A small helical binder against a DUF1934 domain-containing protein from Lachnospiraceae

The target here is a DUF1934 domain-containing protein from Lachnospiraceae, and the site on it sets a mixed chemical problem. Much of the surface is the face of a β-sheet lined with greasy and aromatic side chains: Val77, Met79, Tyr91, Ile98, Met100, Leu124 and Ile126. At one margin, loops present Phe52, Leu74, Pro94 and Tyr95. At another, the strand from Ser129 to Cys134 offers backbone groups that can form hydrogen bonds. A binder has to cover the greasy part without burying unpaired charge, and still satisfy the polar edge.

Target sequence: MEKDVLISIRGLQYLMDEESGEQEPVEVMTTGSYYKKNGHHFLIYDEATEGFDMMTHNMIKFTENALEVRKRGLIDVHMIFEEDKKNISFYHTPYGMINMGVAATKVRMKETPDQILLKAEYALDINDSYVGDCVIDIEVRPREGGKLNL

The binder is a 71-residue minibinder made of three helices. In the starting design, the first helix lay across the sheet, with Tyr10 and Phe11 near Leu74, Ile75 and Tyr91, and Val18 on Met100 and Leu124. The loop after it ran along the target's Val131 to Asp133, and the third helix set Phe62 and Leu65 against Tyr95, Ile98 and Ile126.

Starting binder sequence: PPSLTEEDVYFILNLGDVLESARSDSPEMRRIRSVTKRMRRVLAKNPDPDNPEVRSLADEFFRALRRMVSR

Backbone model:
Amino acid sequence: MEKDVLISIRGLQYLMDEESGEQEPVEVMTTGSYYKKNGHHFLIYDEATEGFDMMTHNMIKFTENALEVRKRGLIDVHMIFEEDKKNISFYHTPYGMINMGVAATKVRMKETPDQILLKAEYALDINDSYVGDCVIDIEVRPREGGKLNL
Amino acid sequence: PPSLTEEDVYFILNLGDVLESARSDSPEMRRIRSVTKRMRRVLAKNPDPDNPEVRSLADEFFRALRRMVSR
């Protein structure tokens, strides 16, 4: 059974503070659908493709220790975060092949009847070189109140 | 510098967003963040993905990325 939800995502966008030059993470709020099937949790939401006249369709699939992000639209994106594993994806560009490595060190889910909190911590590699550490935070709440698992 | 499609530009912007999420403080990363921001501003005024300014910014993006990953 699908539920209408509010989804908050932090750690996917940053804004440069022009006065200080420091970047701060952006919390993105959107609406979507949530359901649970065979022990897996699914979030489905659409977003405008900034700068283009089309939509990006998002699916986020997760469990207590894994997170999978799939975007479909102008391009396809598939990122897999499995605790204590490295996942590599490949992208062809006019400037050559890019391989993206995601080495998740923590994937945690806290579920209550009216909220899900999900955190992923990972090291990012580009072309087999470490570039930095990243954090994603996701919060899911019922859109109109009530419970997620009714 | 190669010609760019809508798909190419969108990929570059998404890769820039992923890189911006990384907690890294290097000259190459700062260049990538700056280029990504400038590319969004240029496209907001002129949405043609193959205009000379976007092509120049894409070239800067990948030069910075190559320096960052070639160590």
């Amino acid at each position: 059974m699908e539920k209408d939800v509010l989804i908050s995502i932090r750690g996917l966008q940053y804004l440069m503070d022009e006065e200080s030059g420091e970047q701060e993470p952006v919390e993105v709020m959107t609406t979507g659908s949530y359901y649970k099937k065979n022990g897996h949790h699914f979030l489905i939401y659409d977003e405008a493709t900034e700068g283009f006249d089309m939509m990006t369709h998002n699916m986020i699939k997760f469990t207590e220790n894994a997170l999978e992000v799939r975007k479909r639209g102008l391009i396809d994106v598939h990122m897999i975060f499995e605790e204590d594993k490295k996942n590599i994806s490949f992208y062809h560009t006019p400037y050559g092949m890019i391989n993206m490595g995601v080495a998740a060190t923590k994937v945690r889910m806290k579920e209550t009847p009216d909220q899900i909190l999900l955190k992923a911590e990972y090291a990012l590699d580009i072309n087999d070189s470490y570039v930095g550490d990243c954090v994603i935070d996701i919060e899911v709440r019922p859109r109109e109140g009530g419970k997620l698992n009714l | 510098p190669p010609s760019l499609t809508e798909e190419d530009v969108y990929f570059i912007l998404n890769l820039g967003d992923v890189l911006e999420s990384a907690r890294s403080d290097s000259p190459e990363m700062r260049r990538i963040r700056s280029v990504t921001k400038r590319m969004r501003r240029v496209l907001a005024k002129n949405p043609d993905p193959d205009n000379p300014e976007v092509r120049s910014l894409a070239d800067e993006f990948f030069r910075a990325l190559r320096r960052m990953v070639s160590r």

The structures are computed, and so are the outcomes: each reflects how favorably a structure prediction model judged the interface, and no experiment has confirmed any of them. Each step below was compared with the running best, which at first was the starting design.

The first step was Val9Tyr, on the first helix, where Val9 packed against the target's Phe52. Val9Tyr in the binder is expected to lower affinity for the target, so the starting design stayed in place. Tyr9 held no steady contact with the target, although the binder's Leu4 picked up Pro94 and Tyr95. The larger, more polar side chain probably did not suit the space that valine had filled.

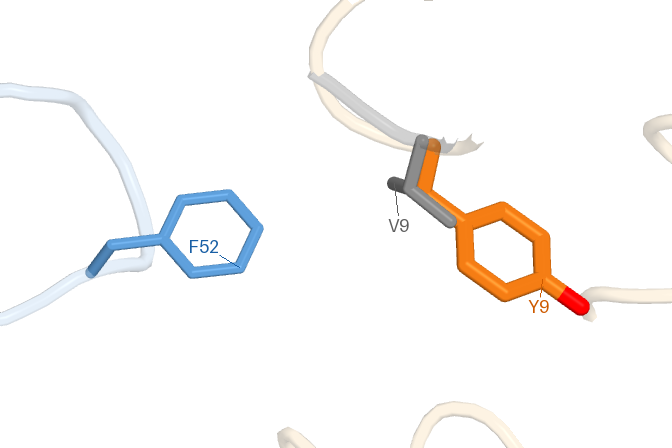
Close-up of Val9Tyr near the target's Phe52, with the old side chain in gray, the new one in orange and the target residue in blue. In every panel, a dashed line is a polar contact in that particular model; some don't hold up in repeat predictions, and the text doesn't count them.

The next step was Ser24Arg, in the loop after the first helix. The side chain of Ser24 hydrogen-bonded to the backbone of the target's Val131. The prediction classed Ser24Arg as affinity-neutral, and the running best was unchanged. Arg24 reached the backbone of both Tyr130 and Val131 and packed against them as well. Since serine already made one such bond, the extra reach may have added little.

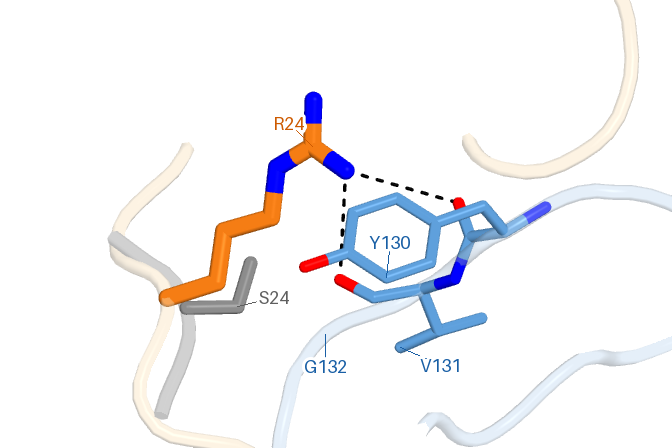
Close-up of Ser24Arg with the target's Tyr130, Val131 and Gly132.

Two replacements then came together: Pro2Phe, in the leading loop, and Ser21Leu, at the end of the first helix. Pro2 packed on the target's Pro94 and Tyr95, and Ser21 on its Tyr14. For this double variant we'd expect binding to be on par with the running best's, and the starting design was kept. Phe2 covered the same two residues as proline had, while Leu21 moved its contact from Tyr14 to Gly11, and the binder's Phe11 gained Ile98. One greasy residue for another at position 2 plausibly changed little, but the pair does not show what either replacement did alone.

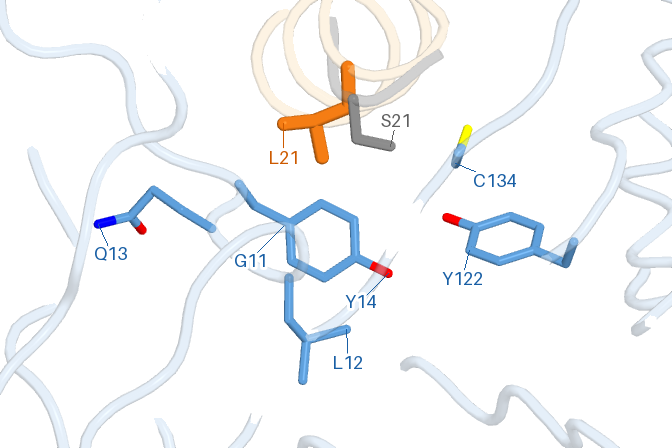
Close-up of Ser21Leu with the target's Gly11, Leu12, Gln13, Tyr14, Tyr122 and Cys134.

Another pair followed on the third helix: Ala58Val, where alanine packed on the target's Tyr95, and Leu65Ile, where leucine packed on Ile126. Relative to the running best, the two together were predicted to make the interaction with the target weaker, and they were dropped. Val58 stayed on Tyr95, but Ile65 only grazed Ile126, and the hydrogen bond from the backbone of the binder's Asp59 to Tyr95 was lost. Changes in side-chain shape may have shifted the helix slightly, though neither replacement can be singled out.

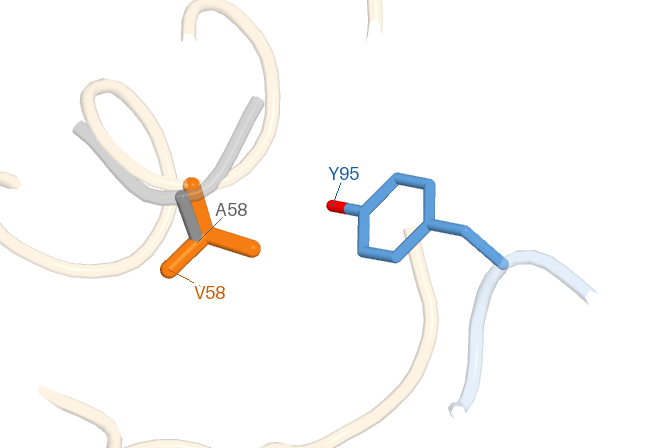
Close-up of Ala58Val with the target's Tyr95.

Leu65Asp tested the same third-helix position by itself, again replacing the leucine that packed on Ile126. Taken alone, the Leu65Asp variant may well bind the target less tightly than the running best, according to the prediction, and it was not carried forward. Asp65 had no steady contact with the target. The binder's Met68 and Val69 lost their packing on Val131 and Ile126, and new contacts from Arg67 to Asn127, Ser129 and Tyr130 did not make up for it. A short, charged side chain is a poor partner for isoleucine, which is the likely reason.

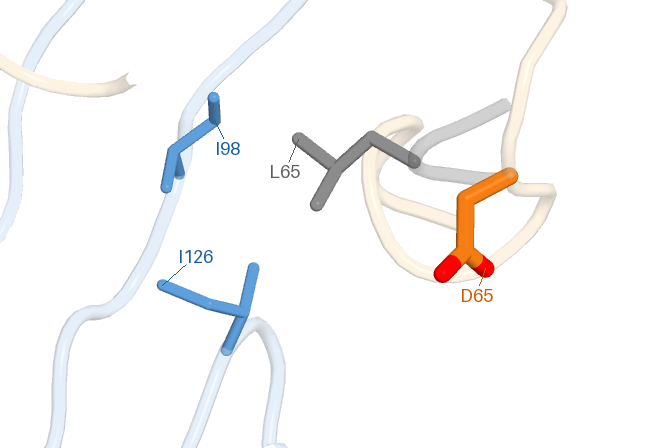
Close-up of Leu65Asp with the target's Ile98 and Ile126.

The following step paired Leu19Met, on the first helix, with Leu65Tyr, on the third. Both leucines packed on the target's Ile126. Together the replacements are expected to lower affinity for the target by a wide margin, so the starting design remained the running best. Met19 kept Ile126, and Tyr65 even touched Ile98 and Ile126 and hydrogen-bonded to Asn127. Yet Asp59 lost its bond to Tyr95, Phe62 its contact with Thr93, and Met68 its contact with Val131. The bulk of tyrosine may have pushed the third helix out of place, but the pair leaves that unsettled.

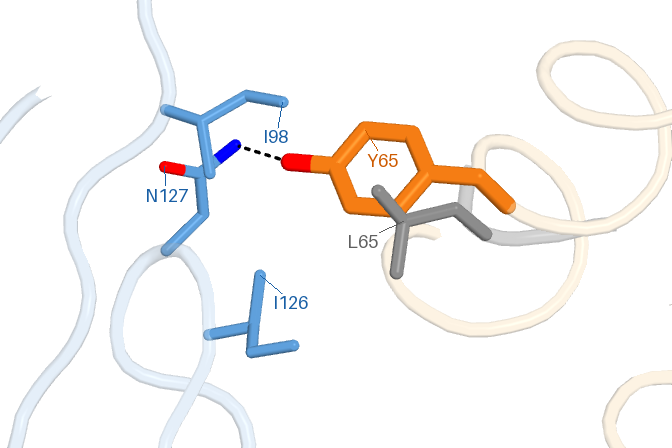
Close-up of Leu65Tyr with the target's Ile98, Ile126 and Asn127.

Leu15Phe changed a first-helix residue that only brushed the target's Met100 and Ile126. The prediction classed it as strongly affinity-reducing, and it was set aside. Phe15 made more contacts than leucine had, packing on Ile98, Met100 and Ile126. On the third helix, however, Ala58 and Asp59 both let go of Tyr95. The ring was probably too large for the space, so that local contact came at the expense of the wider fit.

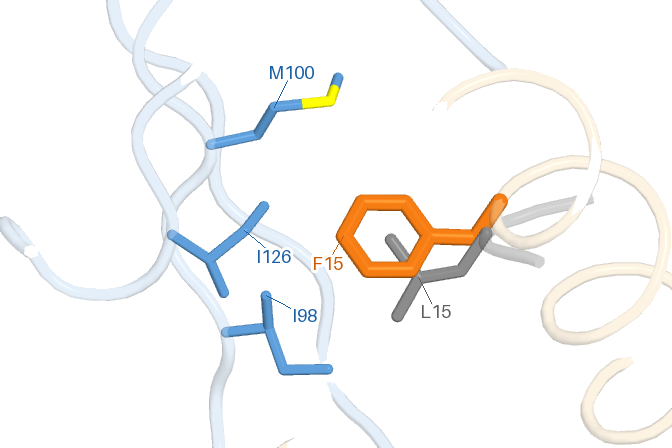
Close-up of Leu15Phe with the target's Ile98, Met100 and Ile126.

Ala22Tyr and Ala58Val were tried together. Ala22, in the loop after the first helix, packed on the target's Gly132, and Ala58 on its Tyr95. For this pair we'd expect binding to be much weaker than the running best's, and the starting design stood. Tyr22 spread over Val131 to Cys134, and Val58 kept Tyr95, but the binder's Arg23 lost its backbone-to-backbone hydrogen bond with Asp133, and Pro2 and Val18 each lost a contact. A bulky ring in a tight loop may have disturbed that pairing, although the valine could also have contributed.

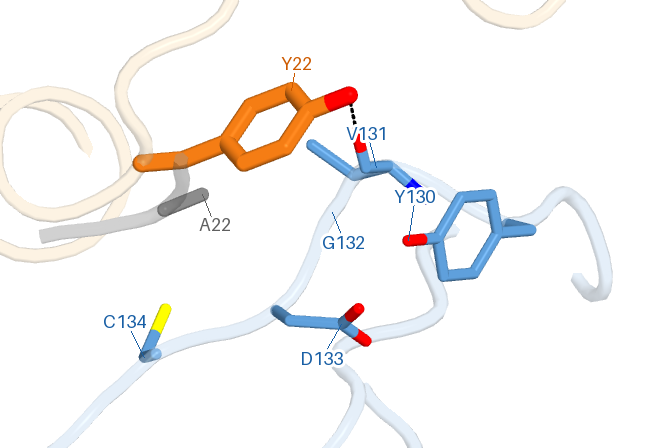
Close-up of Ala22Tyr with the target's Tyr130, Val131, Gly132, Asp133 and Cys134.

Leu4His altered a residue in the leading loop that made only slight contact with the target's Pro94 and Tyr95. Relative to the running best, Leu4His was predicted to make the interaction with the target far weaker, and the design did not change. His4 touched nothing steadily, and both Pro2 and Ala58 came away from Tyr95. Swapping a greasy side chain for a polar one probably cost the binder support in this corner, more than leucine's own faint contacts would suggest.

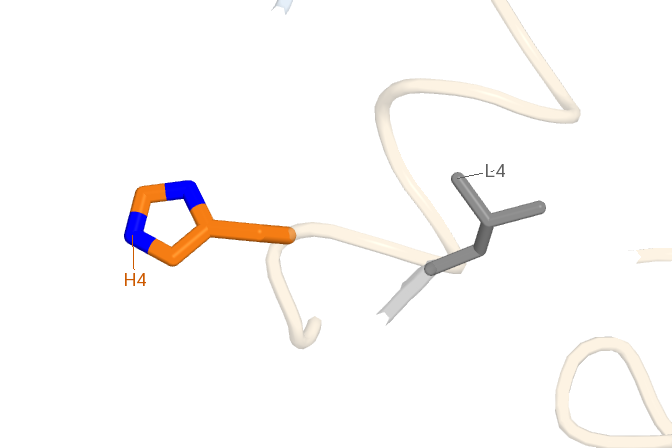
Close-up of Leu4His, with the old binder laid onto the new pose and no target residue close enough to be drawn.

Val18Trp and Arg23Thr came next as a pair. Val18, on the first helix, packed on the target's Met100 and Leu124; Arg23, in the loop, packed on Asp133 and paired with it backbone to backbone. The double variant may well bind the target as tightly as the running best, by this prediction, so nothing was carried forward. Trp18 reached Met79, Met100, Val102, Tyr122 and Leu124, with a hydrogen bond to Tyr122, while Thr23 kept the backbone pairing and added a side-chain bond to the backbone of Asp133. The contacts do not explain why so much new packing brought no predicted gain.

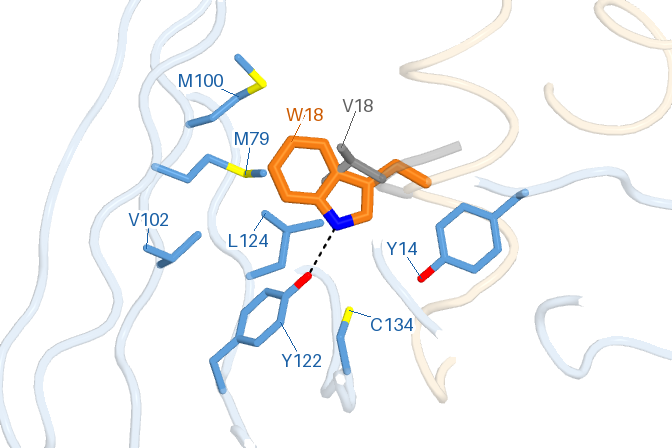
Close-up of Val18Trp with the target's Tyr14, Met79, Met100, Val102, Tyr122, Leu124 and Cys134.

Asn14Trp replaced a polar first-helix residue that barely met the target's Ile75. Asn14Trp in the binder is expected to raise affinity for the target, and this variant became the running best. Trp14 packed on Ile75, Val77, Tyr91 and Met100, though Arg23 lost its backbone pairing with Asp133. A large aromatic side chain suits this greasy patch far better than a small polar amide, which is the likely source of the gain.

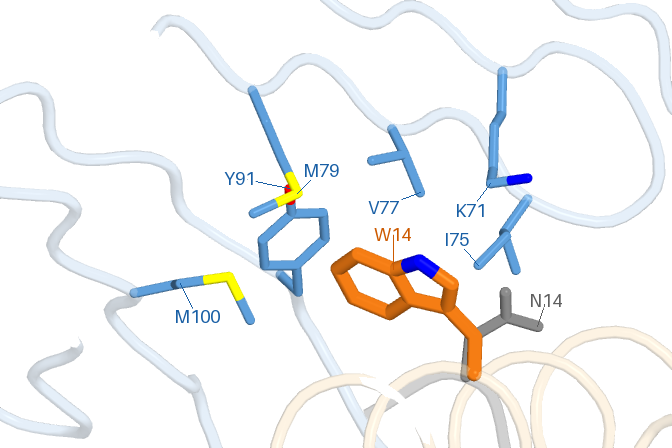
Close-up of Asn14Trp with the target's Lys71, Ile75, Val77, Met79, Tyr91 and Met100.

With Trp14 in place, Leu65Glu returned to the third helix, where Leu65 now only skimmed the target's Ile98 and Ile126. The prediction classed the replacement as affinity-neutral, and the Trp14 design was retained. Glu65 packed on Ile126, and elsewhere the binder's Arg40 formed a salt bridge with Glu50. Glutamate is longer than aspartate, so its carbon chain may still cover isoleucine while the charge sits farther off.

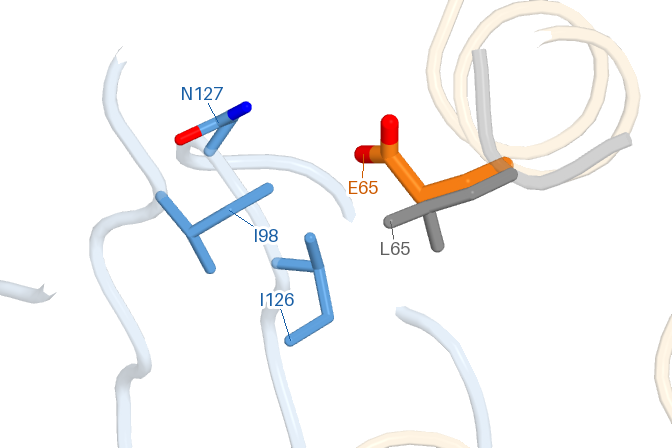
Close-up of Leu65Glu with the target's Ile98, Ile126 and Asn127.

Pro2Glu changed the leading loop, where Pro2 packed on the target's Pro94 and Tyr95. For the Pro2Glu variant we'd expect binding to be on par with the running best's, and it was not adopted. Glu2 had no steady contact, but Arg23 regained its pairing with Asp133 and Arg40 bridged to Glu50. Those charged and polar contacts may have offset the lost packing.

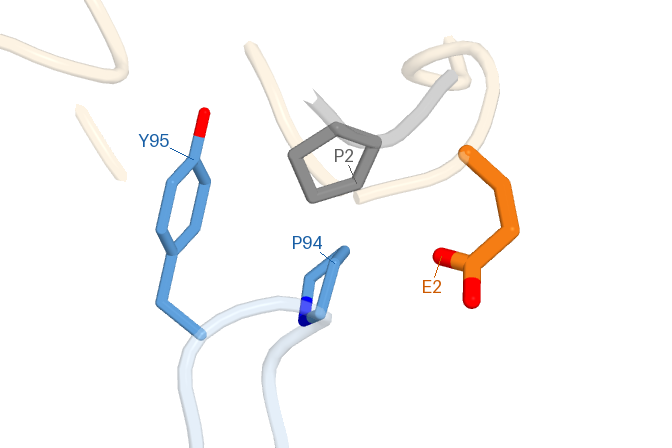
Close-up of Pro2Glu with the target's Pro94 and Tyr95.

Phe11Gln, on the first helix, replaced a ring that packed on the target's Ile75, Tyr91, Thr93 and Ile98. Relative to the running best, Phe11Gln was predicted to make the interaction neither stronger nor weaker, and phenylalanine stayed. Gln11 kept Ile75 and Tyr91 only, while Leu4 gained Pro94, Glu6 gained Leu74, and Arg23 again paired with Asp133. These small gains may have balanced the loss of the aromatic ring.

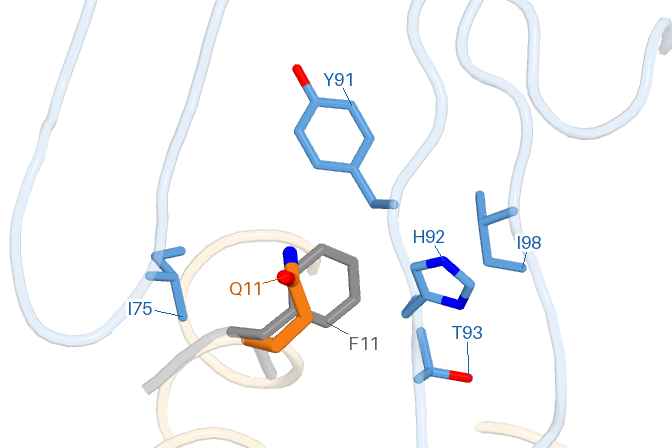
Close-up of Phe11Gln with the target's Ile75, Tyr91, His92, Thr93 and Ile98.

Glu7Tyr, near the start of the first helix, replaced a glutamate that packed on the target's Leu74. Taken alone, the Glu7Tyr variant may well bind the target as tightly as the running best, on this prediction, and the design was left as it was. Tyr7 packed on Leu74 and Ile75, and its side chain hydrogen-bonded to the backbone of Asp76. Phe11 lost Ile75, however, so the tyrosine may partly have taken over a contact that already existed.

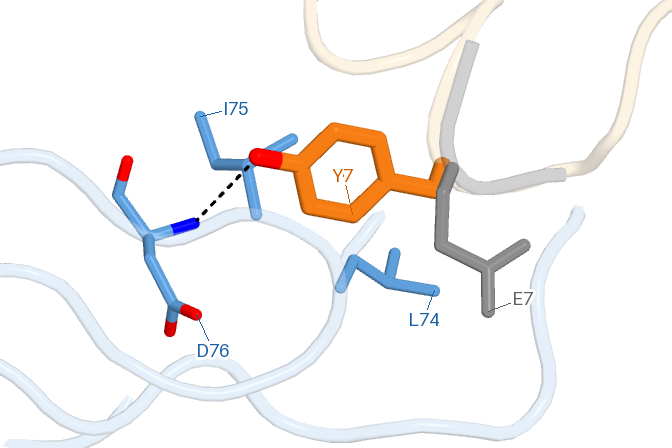
Close-up of Glu7Tyr with the target's Leu74, Ile75 and Asp76.

Glu7Tyr was then combined with Phe62Leu, on the third helix, where Phe62 packed on the target's Thr93 and Tyr95. The pair is expected to lower affinity for the target, and the running best did not move. Tyr7 still packed on Leu74 and Ile75, but Leu62 kept only Tyr95, Val18 and Leu19 lost Met100 and Ile126, and Asp59 lost its bond to Tyr95. Because Glu7Tyr alone had been neutral on the same design, the loss probably came from removing the ring at position 62, or from the combination.

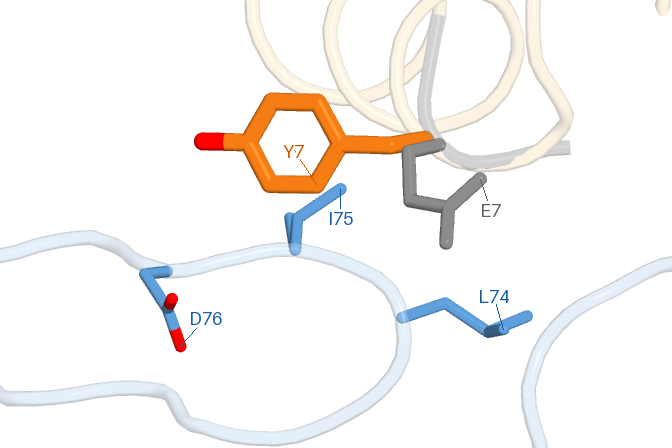
Close-up of Glu7Tyr, in the variant that also carried Phe62Leu, with the target's Leu74, Ile75 and Asp76.

Glu20Gly and Ser24Arg were made together. Glu20, late in the first helix, packed on the target's Tyr14 and hydrogen-bonded to Gln23; Ser24, in the loop, only grazed Val131. The prediction classed the pair as affinity-enhancing, and the double variant became the running best. Gly20 scarcely met Tyr14, whereas Arg24 hydrogen-bonded through its side chain to the backbone of Tyr130 and Val131, and Arg23 paired with Asp133 once more. The polar edge was better satisfied, which may be the reason. Ser24Arg had been neutral by itself on the starting design, so the gain could depend on the glycine, on Trp14 being present, or on both.

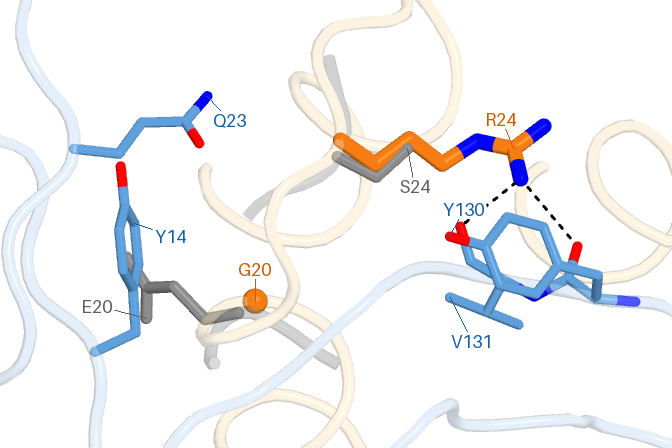
Close-up of Ser24Arg and Glu20Gly with the target's Tyr14, Gln23, Tyr130 and Val131.

Ser21Leu was tried again, this time alone, where Ser21 lightly touched the target's Gly11, Gln13, Tyr14 and Asp133. For the Ser21Leu variant we'd expect binding to be on par with the running best's, and serine was kept. Leu21 packed on Gly11, Leu12, Gln13, Tyr14 and Pro25, but Trp14 lost Met79. The added greasy contact at this margin may simply have been balanced by that loss.

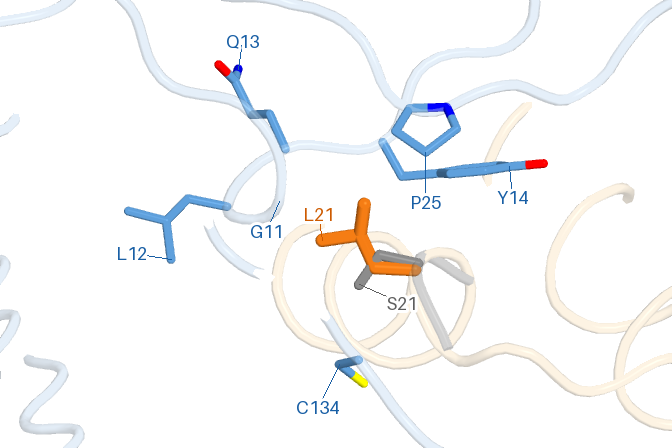
Close-up of Ser21Leu with the target's Gly11, Leu12, Gln13, Tyr14, Pro25 and Cys134.

The overall best was therefore the design carrying Asn14Trp, Glu20Gly and Ser24Arg, predicted to bind far more strongly than the starting design.

Final binder sequence: PPSLTEEDVYFILWLGDVLGSARRDSPEMRRIRSVTKRMRRVLAKNPDPDNPEVRSLADEFFRALRRMVSR

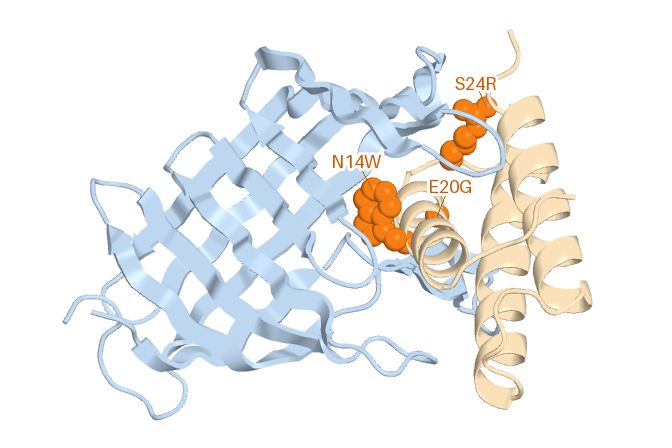
The whole final complex, with the target in pale blue, the binder in pale orange and the side chains that differ from the start as orange spheres.

Taken together, the predictions favor a binder that fills the greasy sheet from its first helix. Position 14 carries the clearest lesson: a large aromatic side chain there, tryptophan, covered the target's Ile75, Val77, Tyr91 and Met100. Filling space did not pay everywhere, though. Position 9 favored a compact valine over tyrosine, and position 15 favored leucine strongly over phenylalanine. Leucine was also much preferred to histidine at position 4, despite its slight contact with the target.

On the third helix, the predictions favor keeping Phe62 against Tyr95, although its replacement was seen only in a pair. Position 65 wants a side chain that can lie along Ile126. Leucine served well and glutamate was tolerated once Trp14 was present, while aspartate was unfavorable; isoleucine and tyrosine appeared only in losing pairs. Every design that lost the bond from Asp59 to Tyr95 was predicted to be weaker, so that contact looks worth protecting, even if its loss may be a symptom rather than a cause.

Along the target's polar strand, side chains that hydrogen-bond to the backbone of Tyr130 and Val131 fit the chemistry, and arginine at position 24 did so in the final design, though its benefit was never separated from that of Gly20. Positions 2, 7, 11 and 21 tolerated quite different side chains, making them less promising places to seek large gains. What to avoid is a short charge against Ile126, a polar side chain at position 4, and extra bulk where the helices already sit close to the sheet. New contacts alone were a poor guide: several replacements touched more of the target and were still predicted to bind no better, or much worse.